# Designing a nanobody against an archaeal RelE/StbE toxin

The target is the RelE/StbE replicon stabilization toxin from Archaeoglobaceae.

Target sequence: MKIYLDRDAAKQVKKLKEDERSRILRRIKALEVDPFLGKKLKGRENTYSLRVGKFRAIYEIHADRDEIWVLKIDLRSRVYDRI

Starting nanobody, numbered sequentially rather than by an antibody scheme: DVQLVESGGGLVQAGGSLRLSCAASGFTFSDAVMYWGRQAPGKGREWVSGIDWDDNDTAYASSVKGRFTISRDNAKNTLYLQMNNLKPEDTALYYCVKGNGYFLWELSDFEDYGYWGQGTQVTVSS

Co-folded model of the target and the binder:
Amino acid sequence: MKIYLDRDAAKQVKKLKEDERSRILRRIKALEVDPFLGKKLKGRENTYSLRVGKFRAIYEIHADRDEIWVLKIDLRSRVYDRI
Amino acid sequence: DVQLVESGGGLVQAGGSLRLSCAASGFTFSDAVMYWGRQAPGKGREWVSGIDWDDNDTAYASSVKGRFTISRDNAKNTLYLQMNNLKPEDTALYYCVKGNGYFLWELSDFEDYGYWGQGTQVTVSS
């Protein structure tokens, strides 16, 4: 399947430090071989979450077009001190 | 339909300069990641330079960095390549390329990437 980054994901990847960006792009590229590396998200059709260190990549599989669209990169929250 | 029409190629002496242009239509140019690619005689296609849609961030192949400058004019739907200090090894058919999606890719493993124009010939004599 071909990998596409949507507008939000592209902006987020661009803002990352070079080492973090390289790690995320490598993990995203692995979806070409195994689209199901991520965990399926409940409540959304064909939507998955791929964990990459402190980040996750949210992506959709469009099997009818042979395409995978990465929608965004989330920074996973850590436990925060109160105020 | 995507249309990409390159111009500005020609014969130039080594050390000379050329400015390539690409007229784009059939898509929202200001939203597109754009590239210049080239193909030397008897060789495969290679990417040369790319420019982002968002903030005009750019990337260059190591062989052209410091000599070539990619730019765009979104009001005119036109992509440019300023080529300075040309060398005989720069002799190639130069292509305008519309990227896929919204990310500026720099990896050589994207040889089937995007929509390619017809090309404009650049010939650098020694």
């Amino acid at each position: 399947m071909k990998i596409y980054l949507d507008r939000d994901a592209a902006k987020q990847v661009k803002k990352l430090k070079e080492d973090e960006r390289s790690r995320i792009l490598r993990r995203i590229k692995a979806l070409e071989v195994d689209p199901f590396l991520g965990k399926k998200l409940k409540g959304r059709e064909n939507t998955y979450s791929l964990r990459v260190g402190k980040f996750r990549a949210i992506y959709e599989i469009h099997a009818d077009r042979d395409e995978i669209w990465v929608l965004k990169i989330d920074l996973r929250s850590r436990v925060y001190d109160r105020i | 339909d995507v249309q990409l029409v390159e111009s500005g190629g020609g014969l130039v002496q080594a050390g000379g300069s050329l400015r390539l242009s690409c007229a784009a239509s059939g898509f929202t140019f200001s939203d597109a990641v754009m590239y210049w690619g080239r193909q030397a005689p008897g060789k495969g296609r290679e990417w040369v330079s790319g420019i982002d849609w968002d903030d005009n961030d750019t990337a260059y192949a190591s062989s052209v960095k410091g000599r070539f400058t990619i730019s765009r004019d979104n009001a005119k739907n036109t992509l440019y390549l300023q080529m300075n200090n040309l060398k005989p090894e720069d002799t190639a058919l130069y292509y305008c390329v519309k990227g896929n999606g919204y990310f500026l890719w720099e990896l050589s493993d994207f040889e089937d990437y995007g929509y390619w124009g017809q090309g404009t010939q650049v010939t650098v004599s020694s």

All structures and changes in binding described here are computed predictions, unconfirmed by measurement.

Mutant 1. What happens when the nanobody takes p.Asp55Gly in its CDR2 loop and p.Asn100Ser in CDR3? Prediction: the pair is expected to be deleterious, so the starting design remains the incumbent. One mutation removes a negative charge and the other shortens a polar side chain. Neither design can be placed reliably on the target, so contacts offer no explanation.

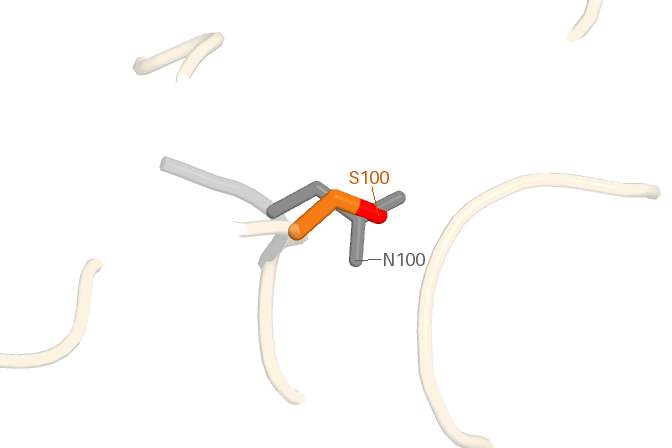
The p.Asn100Ser site, with the old binder laid onto the new pose, the old side chain gray and the new orange; target residues, blue in close-ups, are too distant to appear. Dashes in these pictures mark polar contacts in a single prediction; the text follows the consensus of the predictions, so the two can differ.

Mutant 2. How does p.Asp57Glu in CDR2 fare? Prediction: modelled affinity is lower, and the mutation is dropped. Glutamate keeps the charge and adds one carbon of reach, but with the binding geometry still uncertain, the cause is unclear.

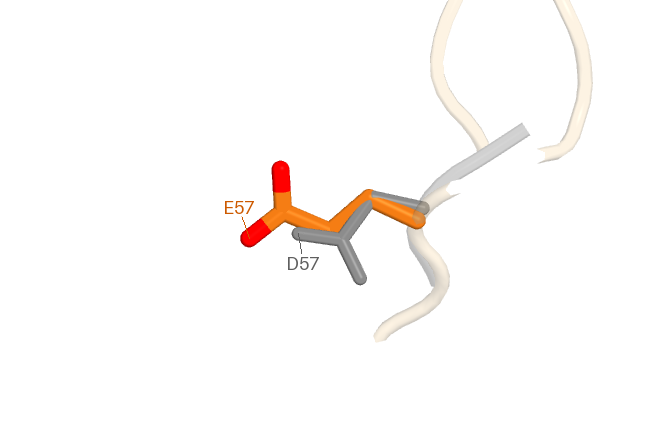
The p.Asp57Glu site, with the old binder laid onto the new pose and no target residue near enough to draw.

Mutant 3. What does p.Asn100Ile do in CDR3? Prediction: it is expected to be beneficial, and this mutant becomes the incumbent. The nanobody now adopts a defined position, with its Ile100 resting against target Tyr4 and Trp69. Both are aromatic strand residues, a surface that probably suits a branched hydrocarbon better than a polar amide.

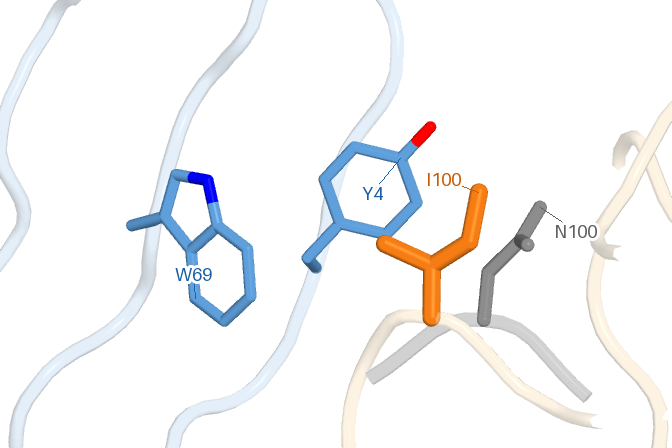
The p.Asn100Ile mutation beside target Tyr4 and Trp69.

Mutant 4. What follows from p.Phe103Tyr with p.Tyr113Asp, both in CDR3? Prediction: computed binding is sharply reduced, and the incumbent stays. Binder Phe103 had nestled among target Leu5, Val13 and Leu25, while binder Tyr113 lay against target Tyr4. The mutant has no dependable placement. Burying a hydroxyl in that greasy patch may be costly, though the two mutations cannot be judged separately.

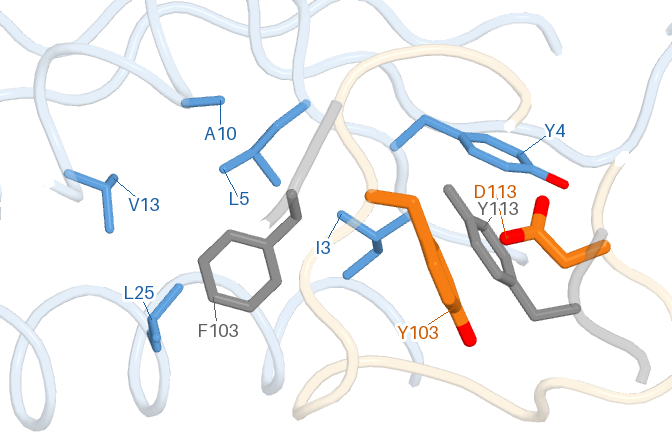
The p.Phe103Tyr and p.Tyr113Asp mutations with target Tyr4, Leu5, Val13 and Leu25.

Mutant 5. What about p.Trp53Leu in CDR2 with p.Ile100Asp in CDR3? Prediction: the combination is modelled as strongly deleterious and is discarded. In the incumbent, Trp53 leans on target Arg7 and Lys11, and Ile100 covers target Tyr4 and Trp69. No clear binding arrangement survives. A carboxylate is plausibly a poor partner for those aromatic rings, but either mutation could contribute.

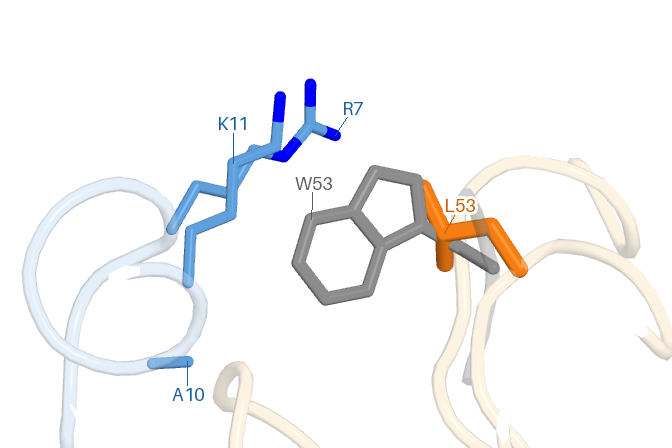
The p.Trp53Leu mutation, laid onto the incumbent's pose, near target Arg7, Ala10 and Lys11.

Mutant 6. How do p.Asp52Glu in CDR2 and p.Ile100Val in CDR3 compare with the incumbent? Prediction: expected affinity is much lower, and neither is kept. Binder Asp52 had formed a salt bridge with target Lys14, and binder Ile100 had met the target's aromatic pair. The mutant cannot be positioned with confidence. Each side chain changes by just one carbon, suggesting that exact fit matters at one or both sites.

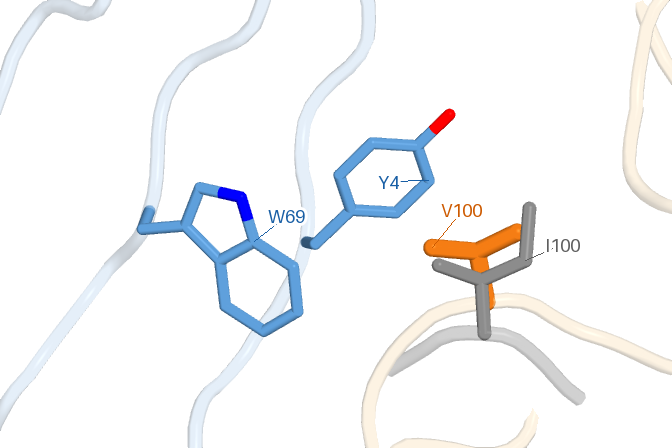
The p.Ile100Val mutation beside target Tyr4 and Trp69.

Mutant 7. What is the effect of p.Asp54Trp in CDR2 and p.Phe103Trp in CDR3? Prediction: modelled binding is improved, and both join the incumbent. Binder residue 54 gives up a salt bridge to target Lys11 and now lies along both Lys11 and Lys14, whose hydrocarbon stems can support a flat ring. Binder Trp103 retains target Leu5, Val13 and Leu25 and adds Ala10, Lys14 and Arg21. Elsewhere, binder Asp31 gains a salt bridge to target Arg7, and binder Tyr102 meets target Leu5. Broader coverage of the target's helices probably helps, although each tryptophan's share is unknown.

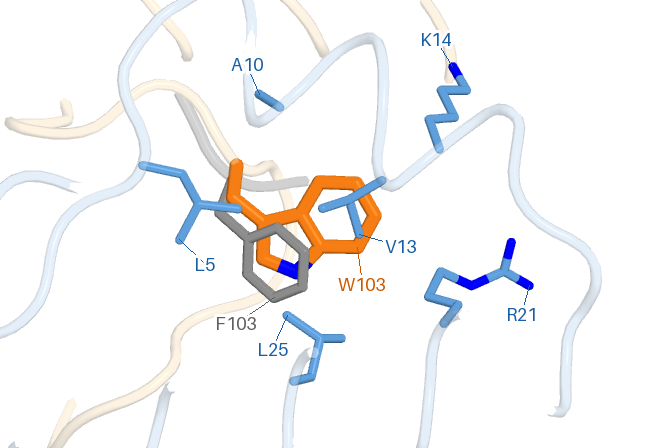
The p.Phe103Trp mutation among target Leu5, Ala10, Val13, Lys14, Arg21 and Leu25.

Mutant 8. Where do the CDR3 mutations p.Trp105Tyr and p.Asp112Lys lead? Prediction: computed affinity is higher, giving a new incumbent. Neither aromatic side chain at binder position 105 holds a lasting target contact. The charge reversal takes binder residue 112 from no stable contact to merely grazing target Lys2. These contacts do not explain the gain.

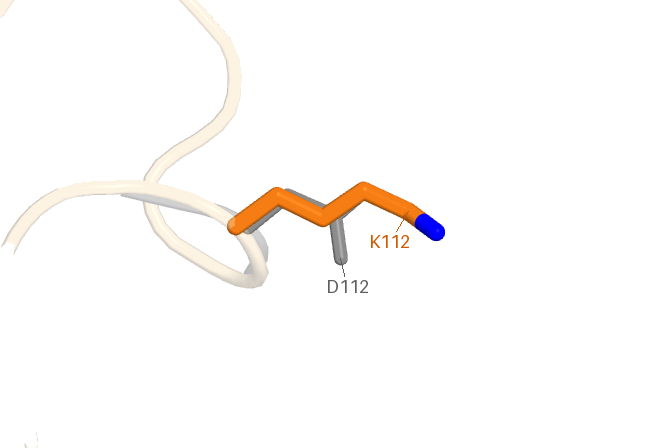
The p.Asp112Lys site, with no target residue close enough to show.

Mutant 9. What comes of p.Asp57Glu in CDR2 with p.Ser108Asn in CDR3? Prediction: the pair is expected to be beneficial and is carried forward. Binder Ser108 only brushed target Lys2, Ile3 and Glu32, whereas Asn108 sits against the first two and hydrogen bonds to the Ile3 backbone. Binder Glu57 preserves the packing and salt bridge with target Lys14, and binder Trp54 gains target Lys15. The added grip on the strand may help, though neither mutation is tested alone in this setting.

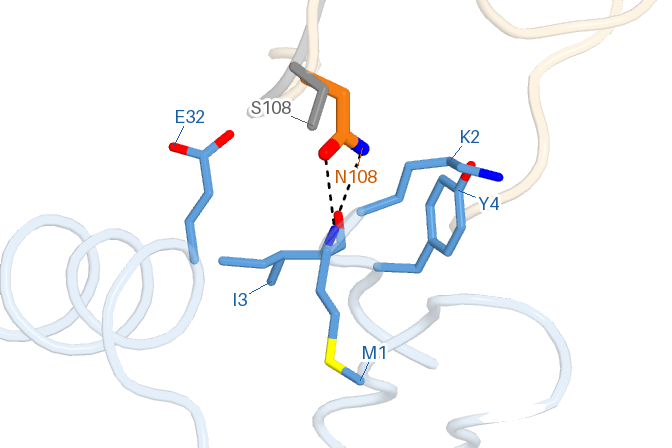
The p.Ser108Asn mutation near target Lys2, Ile3 and Glu32.

Mutant 10. How does the design respond to p.Trp53Leu in CDR2 and p.Asn108Ser in CDR3? Prediction: modelled binding is greatly reduced, and the incumbent stands. The mutations replace the binder ring lying against target Arg7 and Lys11 and the amide bonded to target Ile3. With both side chains smaller, no reliable complex emerges, and this mutant alone cannot say which matters more.

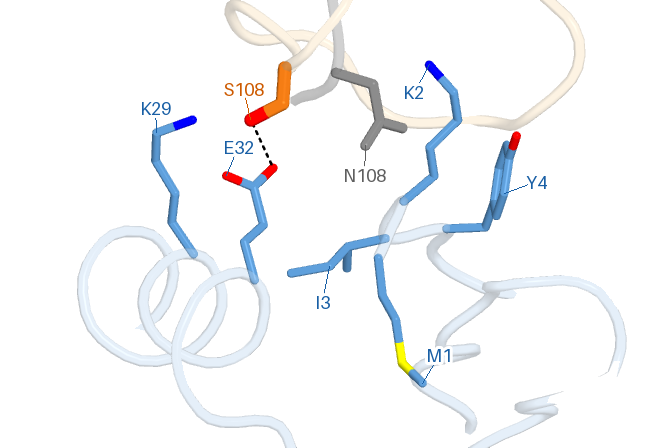
The p.Asn108Ser mutation near target Lys2, Ile3, Lys29 and Glu32.

Mutant 11. What if p.Trp53Val and p.Trp54Phe in CDR2 accompany p.Asn108Asp and p.Tyr113Trp in CDR3? Prediction: expected affinity is lower, so all four are dropped. Binder Val53 only skims target Arg7, while binder Phe54 keeps target Lys11 and Lys14 and trades Lys15 for Arg7 and Ala10. Binder Asp108 retains the backbone bond and forms a salt bridge with target Lys29, but nearby target Glu32 may repel it. Binder residue 113 loses target Lys2, and binder Glu57 and Tyr102 also shed contacts. Any of these losses could contribute.

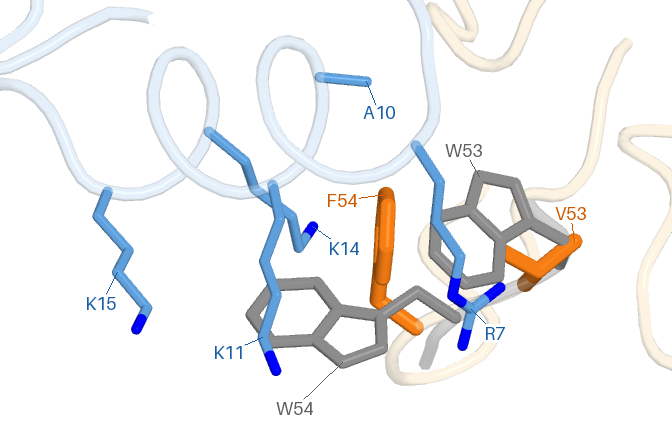
The p.Trp54Phe and p.Trp53Val mutations with target Arg7, Ala10, Lys11, Lys14 and Lys15.

Mutant 12. What does p.Trp53Leu do by itself? Prediction: it is computed to be strongly deleterious and is not retained. Binder Leu53 fails to maintain tryptophan's contacts with target Arg7 and Lys11. Binder Trp54 and Glu57 also lose their packing against target Lys15 and Lys14, respectively, and binder Tyr102 loses a hydrogen bond to target Arg7. In this incumbent, the large ring appears to support contacts beyond its own.

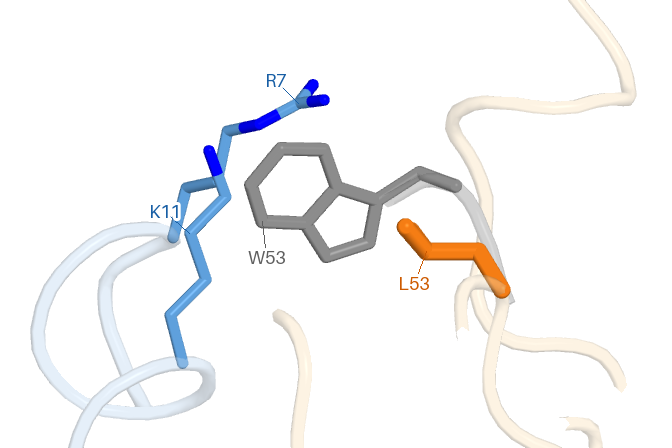
The p.Trp53Leu mutation beside target Arg7 and Lys11.

Mutant 13. How does CDR3 take p.Glu106Pro, p.Asn108Ser, p.Lys112Asp and p.Tyr113Ser together? Prediction: modelled affinity is higher, and this becomes the incumbent. Binder Ser108 loses asparagine's packing but still hydrogen bonds to the backbone of target Ile3. Binder residue 112, previously without a stable partner, now meets target Lys2 and makes a backbone hydrogen bond to target Tyr4. Binder residue 113 leaves that lysine and lightly touches the tyrosine. Binder Pro106, like the glutamate before it, has no persistent contact, yet neighbouring Leu107 gains target Ile3 and Leu5. The loop may be settling differently, with no single mutation shown to be responsible.

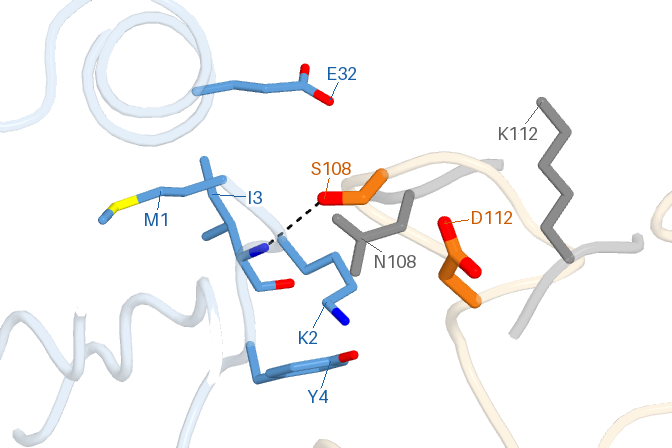
The p.Asn108Ser and p.Lys112Asp mutations near target Lys2, Ile3, Tyr4 and Glu32.

Mutant 14. What results from p.Asp55Gly in CDR2 and p.Tyr102Phe in CDR3? Prediction: computed binding is severely reduced, leaving the incumbent in place. Binder Asp55 had a salt bridge to target Lys14. Binder Tyr102 had lain against target Asp6 and Arg7 and bonded to target Leu5, backbone to backbone. The mutant's placement is uncertain. The missing charge, glycine's flexibility or the missing hydroxyl could each be responsible.

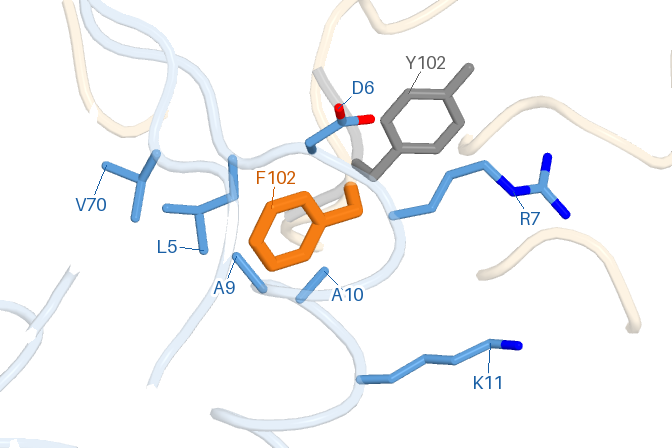
The p.Tyr102Phe mutation, laid onto the incumbent's pose, with target residues including Leu5, Asp6 and Arg7.

Mutant 15. What do p.Gly101Ala and p.Asp112Asn bring to CDR3? Prediction: they are expected to be deleterious together and are set aside. Binder Ala101 presses against target Tyr4 and Trp69, which glycine only grazed. Binder Asn112 keeps the backbone bond to target Tyr4 but loses target Lys2. Removing a negative charge beside that lysine may hurt, or the added methyl may strain the loop.

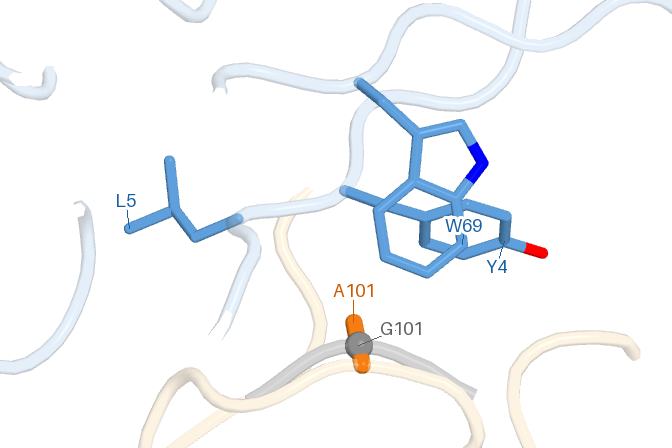
The p.Gly101Ala mutation beside target Tyr4, Leu5 and Trp69.

Mutant 16. What does p.Trp53Leu in CDR2 do to the incumbent? Prediction: modelled binding is improved, and the mutation is kept. Tryptophan had rested on target Arg7 and Lys11, whereas leucine only brushes Arg7. However, binder Trp54 gains target Ala10, binder Leu107 reaches target Leu25, and binder Asp109 makes a backbone hydrogen bond to target Glu32. Binder Asp112 releases target Lys2 and Tyr4. The same mutation was predicted to be strongly deleterious in mutant 12, and only the four CDR3 mutations of mutant 13 separate the two backgrounds. The revised loop may let the nanobody settle differently once the bulky ring is gone.

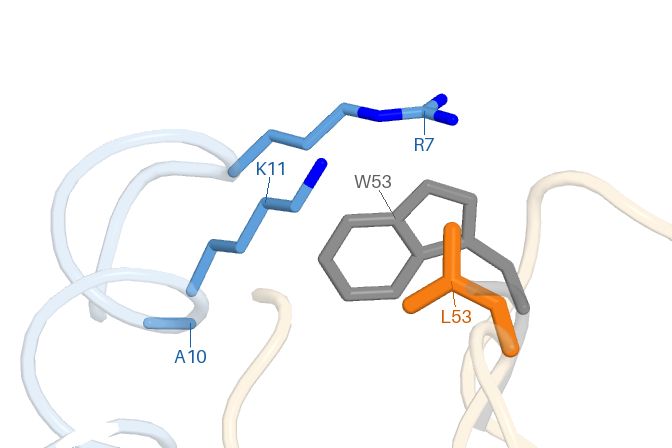
The p.Trp53Leu mutation near target Arg7, Ala10 and Lys11.

Mutant 16 is the best design overall: DVQLVESGGGLVQAGGSLRLSCAASGFTFSDAVMYWGRQAPGKGREWVSGIDLWDNETAYASSVKGRFTISRDNAKNTLYLQMNNLKPEDTALYYCVKGIGYWLYPLSDFEDSGYWGQGTQVTVSS

Its predicted binding is far better than that of the starting nanobody, and its interface is modelled with confidence. It carries p.Trp53Leu, p.Asp54Trp, p.Asp57Glu, p.Asn100Ile, p.Phe103Trp, p.Trp105Tyr, p.Glu106Pro and p.Tyr113Ser.

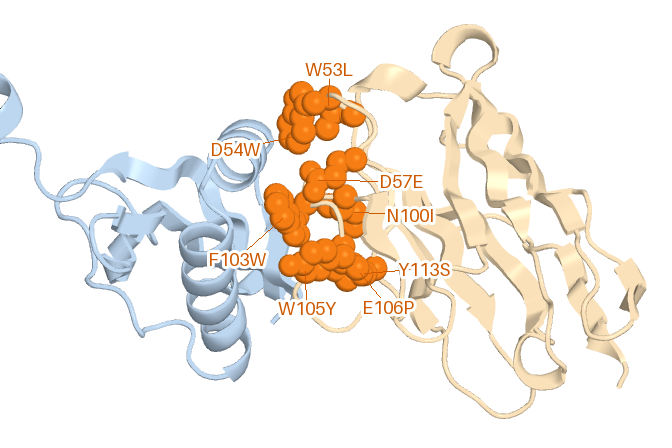
The final complex, with the target pale blue, the binder pale orange and side chains that differ from the start as orange spheres.

What does this target want from a binder? The predictions favor a hydrophobic centre supplied by CDR3: Ile100 against target Tyr4 and Trp69, Trp103 in the patch around target Leu5, Val13 and Leu25, and Leu107 alongside. Hydrogen bonds from binder Tyr102, Ser108 and Ser113 secure the target strand running from Ile3 to Leu5.

Along the target's basic helices, they favor a broad ring at binder position 54 with acids around it. Binder Asp52, Asp55 and Glu57 converge on target Lys14, Glu57 also reaches target Arg21, and binder Asp31 in CDR1 pairs with target Arg7.

The predictions argue against aspartate or valine at binder position 100, tyrosine at 103, glutamate at 52, glycine at 55 and phenylalanine at 102, although each was tried only alongside another mutation. At binder position 53, the favored side chain depends on CDR3, so a mutation rejected in one loop can be worth revisiting after another loop changes.